Mutations in an antibody Fv directed at a Paraburkholderia cytoplasmic protein

A surface that mixes charged and nonpolar side chains poses a double problem: a binder must cover the nonpolar groups while compensating the charges it takes away from water. The target here, a cytoplasmic protein from Paraburkholderia, presents such a surface on its helices and an adjoining loop. All structures and outcomes below come from computational prediction, and none has been measured.

Target sequence: MIKDKALALEVCNRMLKINGSLDEAIVFVQAHCSAEELDIFKQAMGEVMYMVFEQALIPIYKQHPDLVPEGQRVSGITD

Starting Fv: VH: QVQLVQSGAEVKKPGASVKVSCKAFGYTFTDFYIHWVRQAPGQGLEWVGWIYPKSGVTNYAQKFQGRVTMTRDTSISTAYMELSRLRSDDTAVYYCARGTFSLWFLDIWGQGTMVTVSS VL: DIQMTQSPSSVSASVGDRVTIACRASESVKHFLNWYQQRPGKAPQLLIYAAKNLESGVPSRFSGSGSGTDFTLTINSLQPEDFATYYCQQSSGSEDTFGGGTKLEIK

Structure prediction before any mutation:
Amino acid sequence: MIKDKALALEVCNRMLKINGSLDEAIVFVQAHCSAEELDIFKQAMGEVMYMVFEQALIPIYKQHPDLVPEGQRVSGITD
Amino acid sequence: QVQLVQSGAEVKKPGASVKVSCKAFGYTFTDFYIHWVRQAPGQGLEWVGWIYPKSGVTNYAQKFQGRVTMTRDTSISTAYMELSRLRSDDTAVYYCARGTFSLWFLDIWGQGTMVTVSS
Amino acid sequence: DIQMTQSPSSVSASVGDRVTIACRASESVKHFLNWYQQRPGKAPQLLIYAAKNLESGVPSRFSGSGSGTDFTLTINSLQPEDFATYYCQQSSGSEDTFGGGTKLEIK
């Protein structure tokens, strides 16, 4: 997907920051909204976060397995 | 090595409280949720709740509302679960586990802490 | 909250057998369903996340399938180390919930 390793790392870092911001939005909904609203929002943002992982991160990790974050496991890549 | 290391076994009487600690190693503690899951002897897994260490926000299973308090100390990468007004059916192994991206899975588990509640 | 029903509660099988374990959610959890293996006296270990993705280090004889409400874990060609208890867990709702477990015993 991205051949240059230094550029691939930068793209991964940007994608991980996006998912981190989605997590913080979920935390905000937990803190301020109803349990029903959290159920709906968490499920919706979970789909977005999963698509970032599957469509952006996995293809880069396949090309550059050592870019998988410390402590994260990805089958067929970090084993 | 990514790992979670929990405090030692506890023996308590009914009506007491217990506080279990969970220390994280080998990763950025504030980037991942910490979940608590318990298992009574011979029984299945029961979710207690999560804490998001960056903010301290918690989410508890309804069954434990009013009796459980989850906290953390980010300076020592440690999460805590306190359960109050203990009763005999709180006897269980209590696990902490790391939640990747909150919505997916529990990828690293602590070794468990046996809490025994008996008179 | 979302109820998870796991079946069977136990199964007896021989090394080399193929075993299928089912998990049903009371409402759709889409693909937010995970599988854990627990050996006696040990903490659970993640096997499969998001219904079908094997965790790192998990042998290819394990596979997961399903979406929505009906999910399966399949173990092809059982090995001695596979005799354990297996749990499904949904991570879609505001509360996470586990299935009741399936104990896989050697015949």
């Amino acid at each position: 997907m991205i051949k240059d390793k230094a550029l691939a790392l930068e793209v991964c870092n940007r994608m991980l920051k996006i998912n981190g911001s989605l997590d913080e939005a979920i935390v905000f909904v937990q803190a301020h909204c109803s349990a029903e609203e959290l159920d709906i929002f968490k499920q919706a943002m979970g789909e977005v976060m999963y698509m970032v992982f599957e469509q952006a991160l996995i293809p880069i990790y396949k090309q550059h397995p050592d870019l998988v974050p410390e402590g994260q496991r990805v089958s067929g890549i970090t084993d | 090595q990514v790992q979670l290391v929990q405090s030692g076994a506890e023996v308590k009487k009914p009506g007491a409280s217990v506080k279990v600690s969970c220390k994280a190693f080998g990763y950025t503690f504030t980037d991942f949720y910490i979940h608590w899951v318990r298992q009574a002897p011979g029984q299945g897994l029961e979710w207690v709740g999560w804490i998001y260490p960056k903010s301290g926000v918690t989410n508890y299973a309804q069954k434990f509302q009013g009796r459980v308090t989850m906290t953390r100390d980010t300076s020592i990468s440690t999460a805590y679960m306190e359960l109050s007004r203990l009763r005999s059916d709180d006897t269980a192994v209590y696990y902490c586990a790391r939640g990747t991206f909150s919505l997916w899975f529990l990828d690293i588990w602590g070794q468990g802490t046996m809490v025994t509640v008996s008179s | 909250d979302i109820q998870m029903t796991q079946s069977p509660s136990s199964v007896s099988a021989s090394v080399g057998d193929r075993v299928t374990i089912a998990c049903r959610a009371s409402e759709s959890v889409k693909h937010f369903l995970n599988w854990y293996q627990q050996r006696p006296g040990k903490a659970p270990q993640l096997l499969i996340y998001a219904a079908k993705n094997l965790e790192s280090g998990v042998p290819s004889r394990f596979s997961g399938s399903g979406s929505g409400t009906d999910f399966t874990l399949t173990i092809n060609s059982l090995q001695p180390e596979d005799f354990a208890t297996y749990y499904c867990q949904q991570s879609s709702g505001s509360e996470d919930t586990f299935g009741g477990g399936t104990k896989l015993e050697i015949k």

HC and LC denote the binder's heavy and light chains, each numbered sequentially rather than by an antibody convention. Each trial mutates the running best, initially the starting Fv, and is compared with it.

Trial 1. HC W50H is about level with the running best by the score and is not kept. The tryptophan in CDR-H2 rests against target Q30, which the smaller histidine only grazes. Elsewhere, HC Y33 and Y52 lose packing against target V27, while HC Y33, F101 and S102 gain contacts with target D23. These shifts may offset one another.

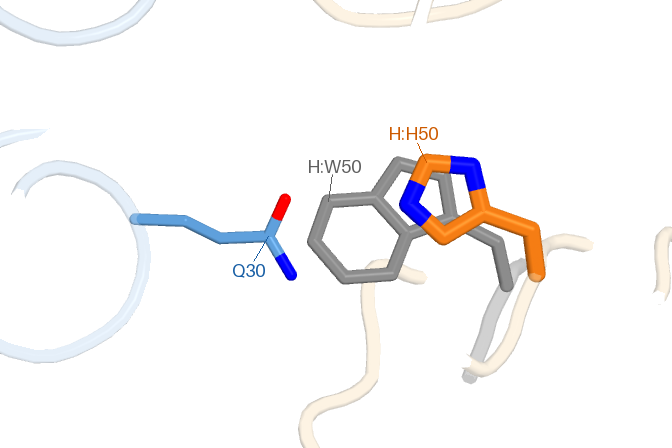
HC W50H beside target Q30, with the old side chain in gray, the new one in orange and the target in blue. Here and below, any dashes link polar atoms that lie close in one sampled model; the discussion ignores those that don't recur across predictions.

Trial 2. LC Y49I leaves the score essentially unchanged, so the tyrosine stays. This framework ring lies against target F53, whereas isoleucine finds no stable partner. Hydrogen bonds from HC R98 to target G71 and from LC L54 to target S75 also disappear. The contacts do not explain why these losses are tolerated.

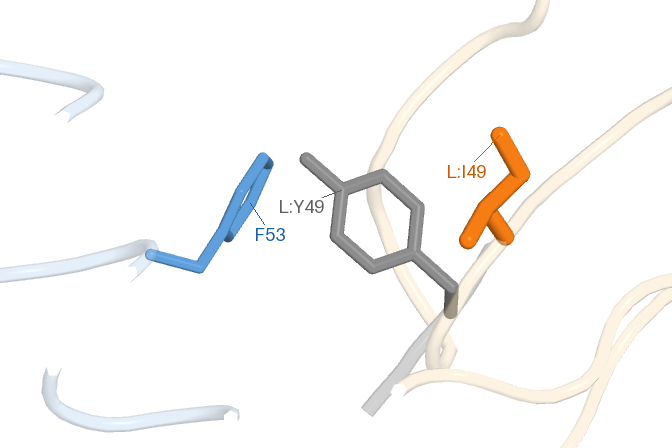
LC Y49I with target F53.

Trial 3. LC S94W is far inferior by the score. The serine in CDR-L3 sits against target L38 and hydrogen-bonds to target D39 through both backbone and side chain. With tryptophan, the complex cannot be modelled reliably. A plausible reading is that the indole is too bulky for this close, polar contact.

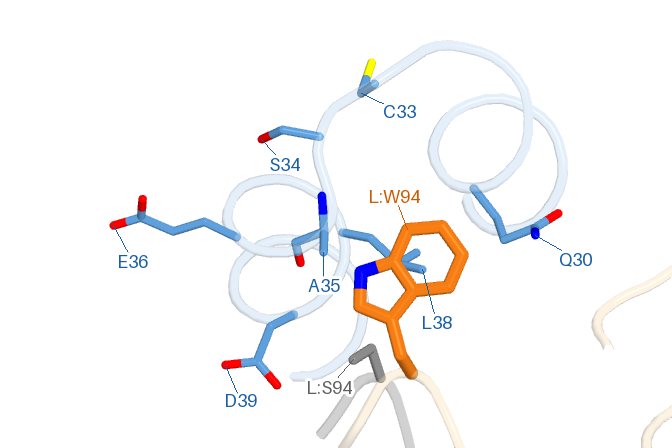
LC S94W among target residues including A35, L38 and D39.

Trial 4. LC S94N scores on a par with the running best and is not carried forward. Asparagine preserves contact with target L38 and hydrogen-bonds to the backbone of target A35 and D39, while LC K52 gains a salt bridge to target E54. Together with trial 3, this suggests that the position accommodates compact polar side chains.

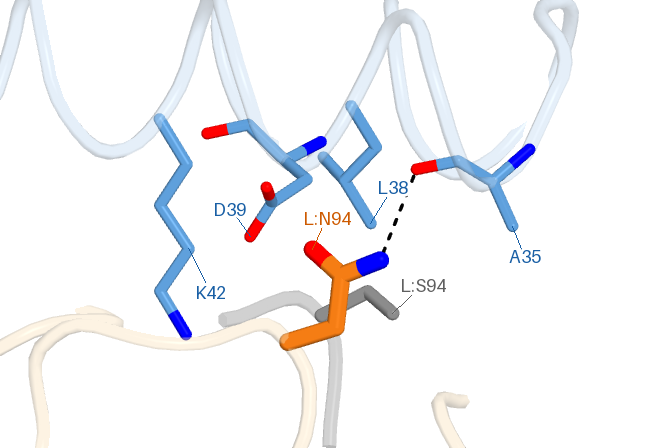
LC S94N with target A35, L38, D39 and K42.

Trial 5. HC S55Y + LC N53D is superior by the score and becomes the running best. In CDR-H2, a serine that only brushes target V27 gives way to a tyrosine that packs against target E24 and hydrogen-bonds to it. In CDR-L2, the asparagine's hydrogen bond to target Y50 is lost, and the aspartate places a negative charge near target E54. The tyrosine's gain may outweigh that repulsion, but neither mutation is tested alone.

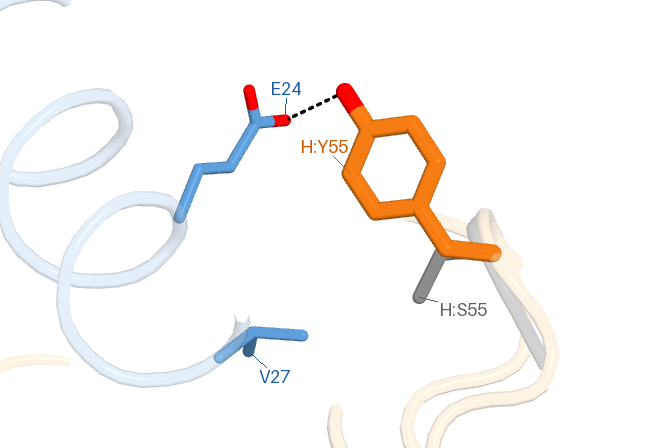
HC S55Y with target E24 and V27.

Trial 6. LC Y49I, repeated on the new running best, is now inferior by the score. In this background the tyrosine hydrogen-bonds to the backbone of target R73, and isoleucine again makes no lasting contact. The contrast with trial 2 suggests that the cost of a mutation depends on what the original residue is doing in that particular design.

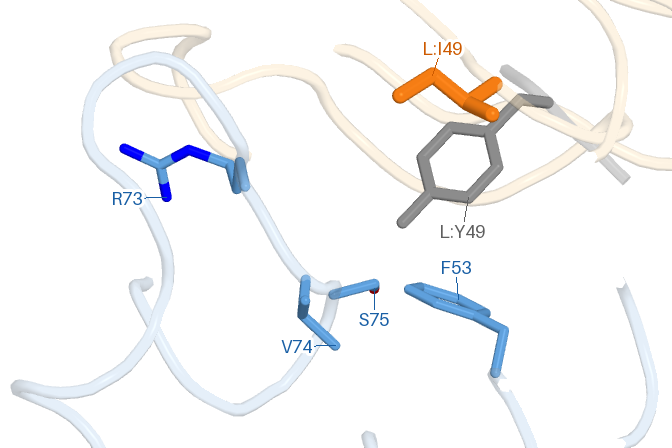
LC Y49I with target F53, R73, V74 and S75.

Trial 7. HC T58L gives an inferior score. Either residue at this CDR-H2 position hydrogen-bonds to target Q30 through its backbone, and HC S102 and W104 even gain contacts, so the interface does not account for the decline. Threonine's β-branched side chain may better support the local strand.

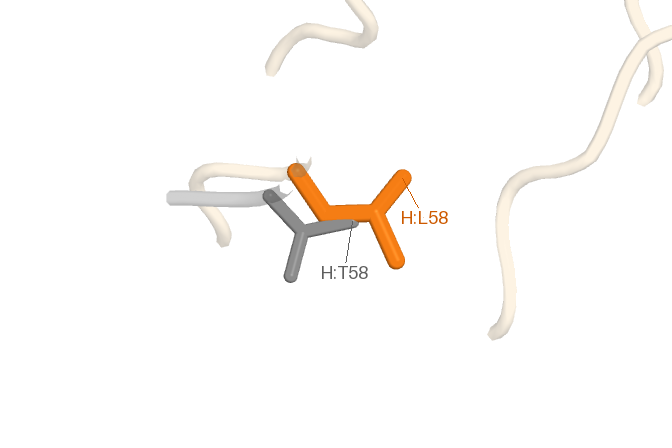
HC T58L, with no target residue near enough to be drawn.

Trial 8. HC V57L proves greatly inferior by the score. The valine in CDR-H2 nestles against target V27, Q30 and A31, whereas the leucine variant yields no dependable placement on the target. Leucine is also hydrophobic, so its extra length and different branching probably spoil a close fit against the helix.

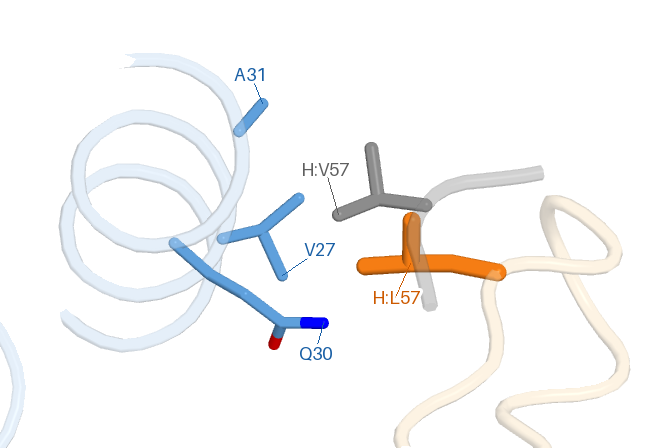
HC V57L with target V27, Q30 and A31.

Trial 9. With LC S91I, the design is inferior by the score. The backbone hydrogen bond from this CDR-L3 position to target K42 persists, leaving the result unexplained by target contacts. The larger, nonpolar side chain might crowd neighbouring binder residues.

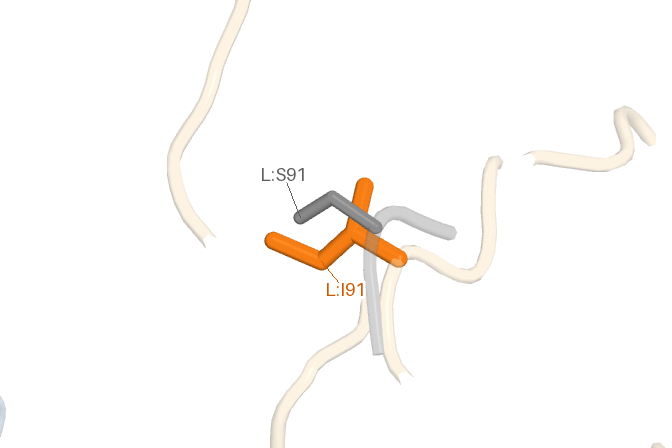
LC S91I, with no target residue within drawing range.

Trial 10. LC D96G ranks far inferior by the score. The aspartate in CDR-L3 forms a salt bridge with target K42, and with glycine the predicted binding arrangement becomes uncertain. Loss of the countercharge is a likely cause, although glycine may also loosen the loop.

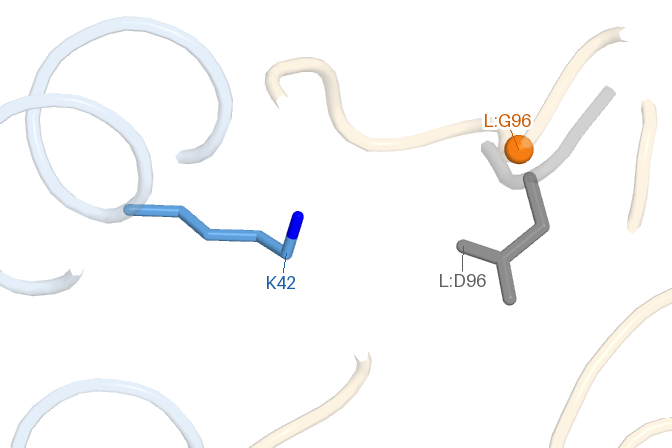
LC D96G with target K42.

Trial 11. LC Y49E is inferior to the running best by the score. The tyrosine's hydrogen bond to the backbone of target R73 goes, and glutamate forms no persistent contact in its place. As neither an aliphatic nor an acidic residue substitutes in this background, the reach and hydroxyl of tyrosine appear to matter.

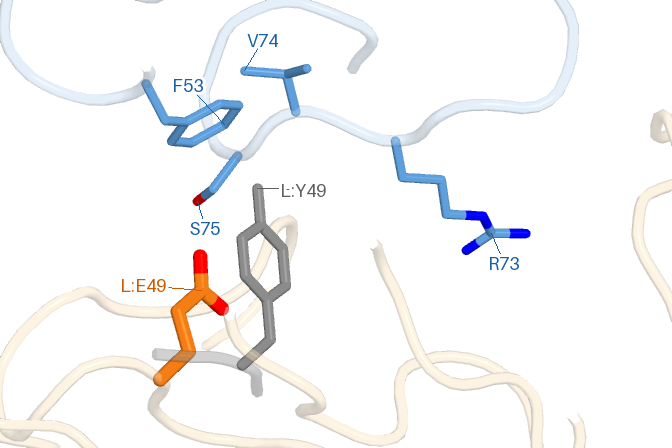
LC Y49E with target F53, R73, V74 and S75.

Trial 12. HC W104Q produces an inferior score. In the starting Fv this CDR-H3 tryptophan faces target M49, Y50 and F53, but in the running best it lies against target I26, K42, G46 and M49 and hydrogen-bonds to target D23. Glutamine merely skims target K42, G46 and M49, and HC V57 loses packing as well. New contacts at target Q30 and Q43 apparently cannot make up for the broad indole surface.

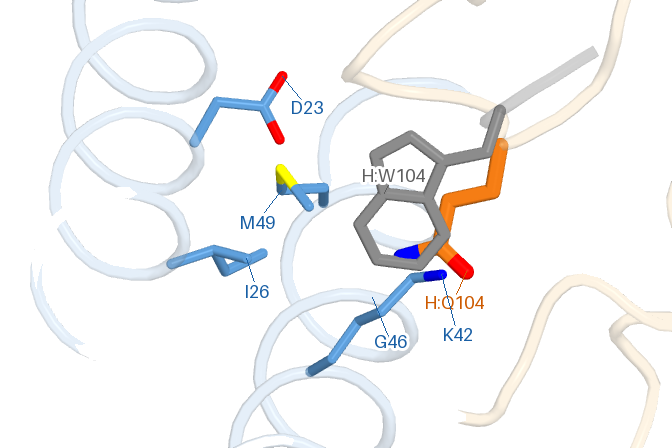
HC W104Q with target D23, I26, K42, G46 and M49.

Trial 13. The pair HC W104L + LC G93T is inferior by the score. Leucine gives up the tryptophan's contacts and only grazes target Y50. Threonine in CDR-L3 keeps the glycine's backbone hydrogen bond to target K42 and adds packing against target D39. Trial 12 makes loss of the indole a reasonable suspect, but the two mutations cannot be separated here.

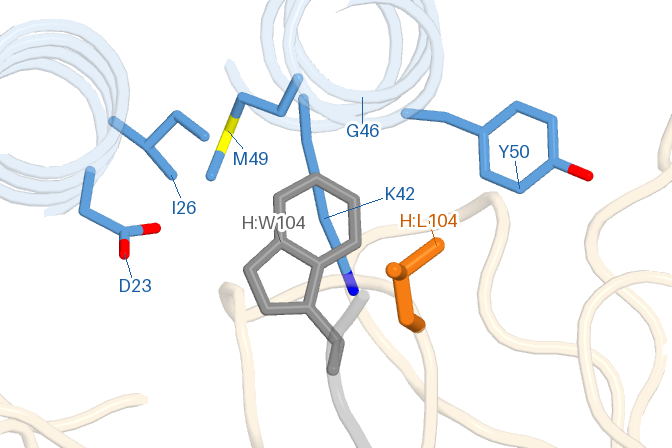
HC W104L with target D23, I26, K42, G46, M49 and Y50.

Trial 14. LC D53Y is superior by the score and is carried forward, replacing the aspartate from trial 5. Where that carboxylate sits near the like charge of target E54, tyrosine hydrogen-bonds to the glutamate and lays its ring against target F53 and V74. Relief of repulsion and added nonpolar contact probably both contribute.

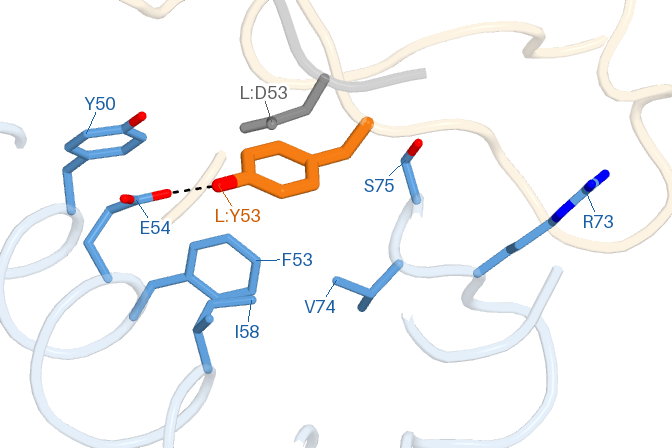
LC D53Y among target residues including F53, E54, I58 and V74.

Trial 15. HC Y33K earns a superior score and joins the running best. The tyrosine in CDR-H1 hydrogen-bonds to target D23 and touches target V27, whereas lysine forms a salt bridge with the same aspartate. HC L103 gains packing against target M49, and LC Y53 against target I58, though other contacts lapse, including a backbone hydrogen bond from HC S102 to target D23. A positive charge seems to suit this acidic patch better than a neutral donor.

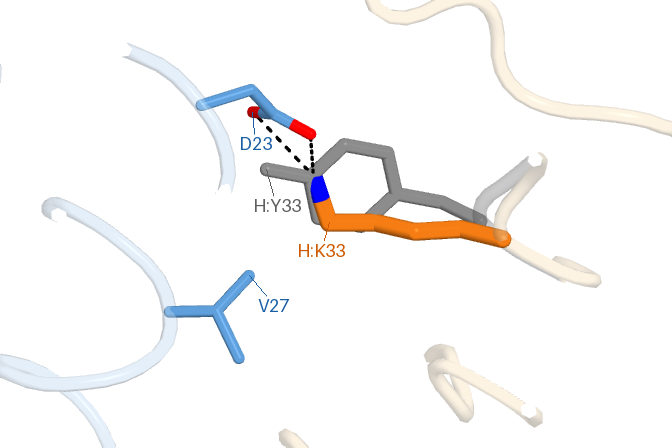
HC Y33K with target D23 and V27.

Trial 16. HC W50Q is inferior by the score, and the tryptophan remains. Glutamine scarcely reaches target Q30, against which the indole packs, and HC L103 loses contact with target M49, although LC S94 regains target L38 and D39. Histidine is tolerated in trial 1, so an aromatic ring may be what counts, but the backgrounds differ.

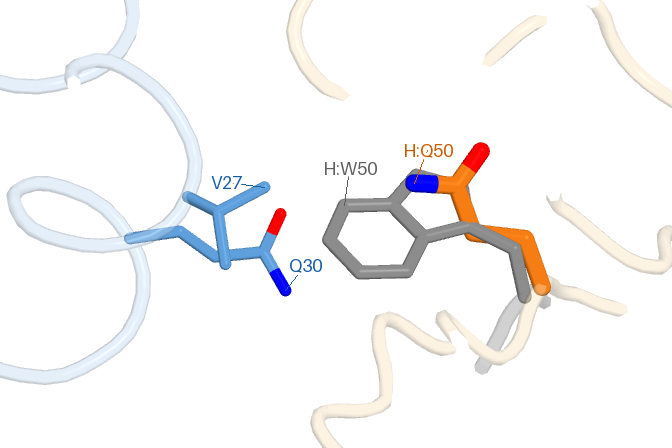
HC W50Q with target V27 and Q30.

The best design overall is that of trial 15, which carries HC Y33K + HC S55Y + LC N53Y relative to the starting Fv. It is far superior to the start by the score, and its interface is predicted with confidence.

Final Fv: VH: QVQLVQSGAEVKKPGASVKVSCKAFGYTFTDFKIHWVRQAPGQGLEWVGWIYPKYGVTNYAQKFQGRVTMTRDTSISTAYMELSRLRSDDTAVYYCARGTFSLWFLDIWGQGTMVTVSS VL: DIQMTQSPSSVSASVGDRVTIACRASESVKHFLNWYQQRPGKAPQLLIYAAKYLESGVPSRFSGSGSGTDFTLTINSLQPEDFATYYCQQSSGSEDTFGGGTKLEIK

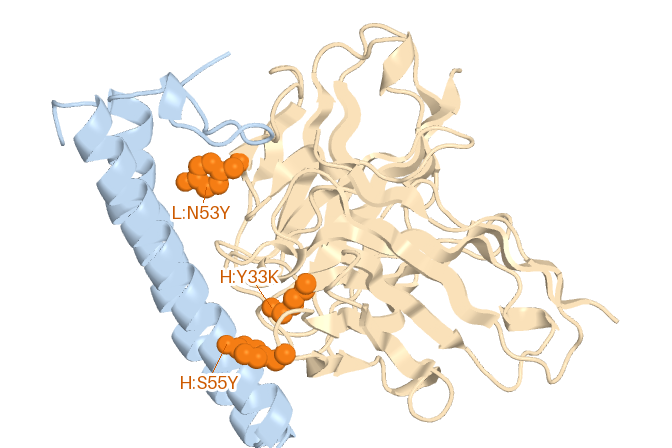
The whole final complex, with the target in pale blue, the binder in pale orange and the side chains that differ from the start as orange spheres.

The predictions favor a binder that meets the target's acids with cations or hydrogen-bond donors: HC K33 at target D23, HC Y52, K54 and Y55 at target E24, and LC Y53 at target E54. They also favor large hydrophobic side chains over the nonpolar surface, with HC W104 covering target I26, G46 and M49, and HC L103, LC Y49 and LC Y53 gathered around target F53. An aromatic residue is preferred at HC 50 beside target Q30, and valine at HC 57 against target V27 and A31. Target K42 is held by the backbones of LC S91 and G93, and LC D96 is worth retaining, although its earlier salt bridge is not among the final model's contacts. The predictions disfavor an acid facing target E54, removal of the HC W104 indole, and larger hydrophobic replacements at HC 57, HC 58, LC 91 and LC 94.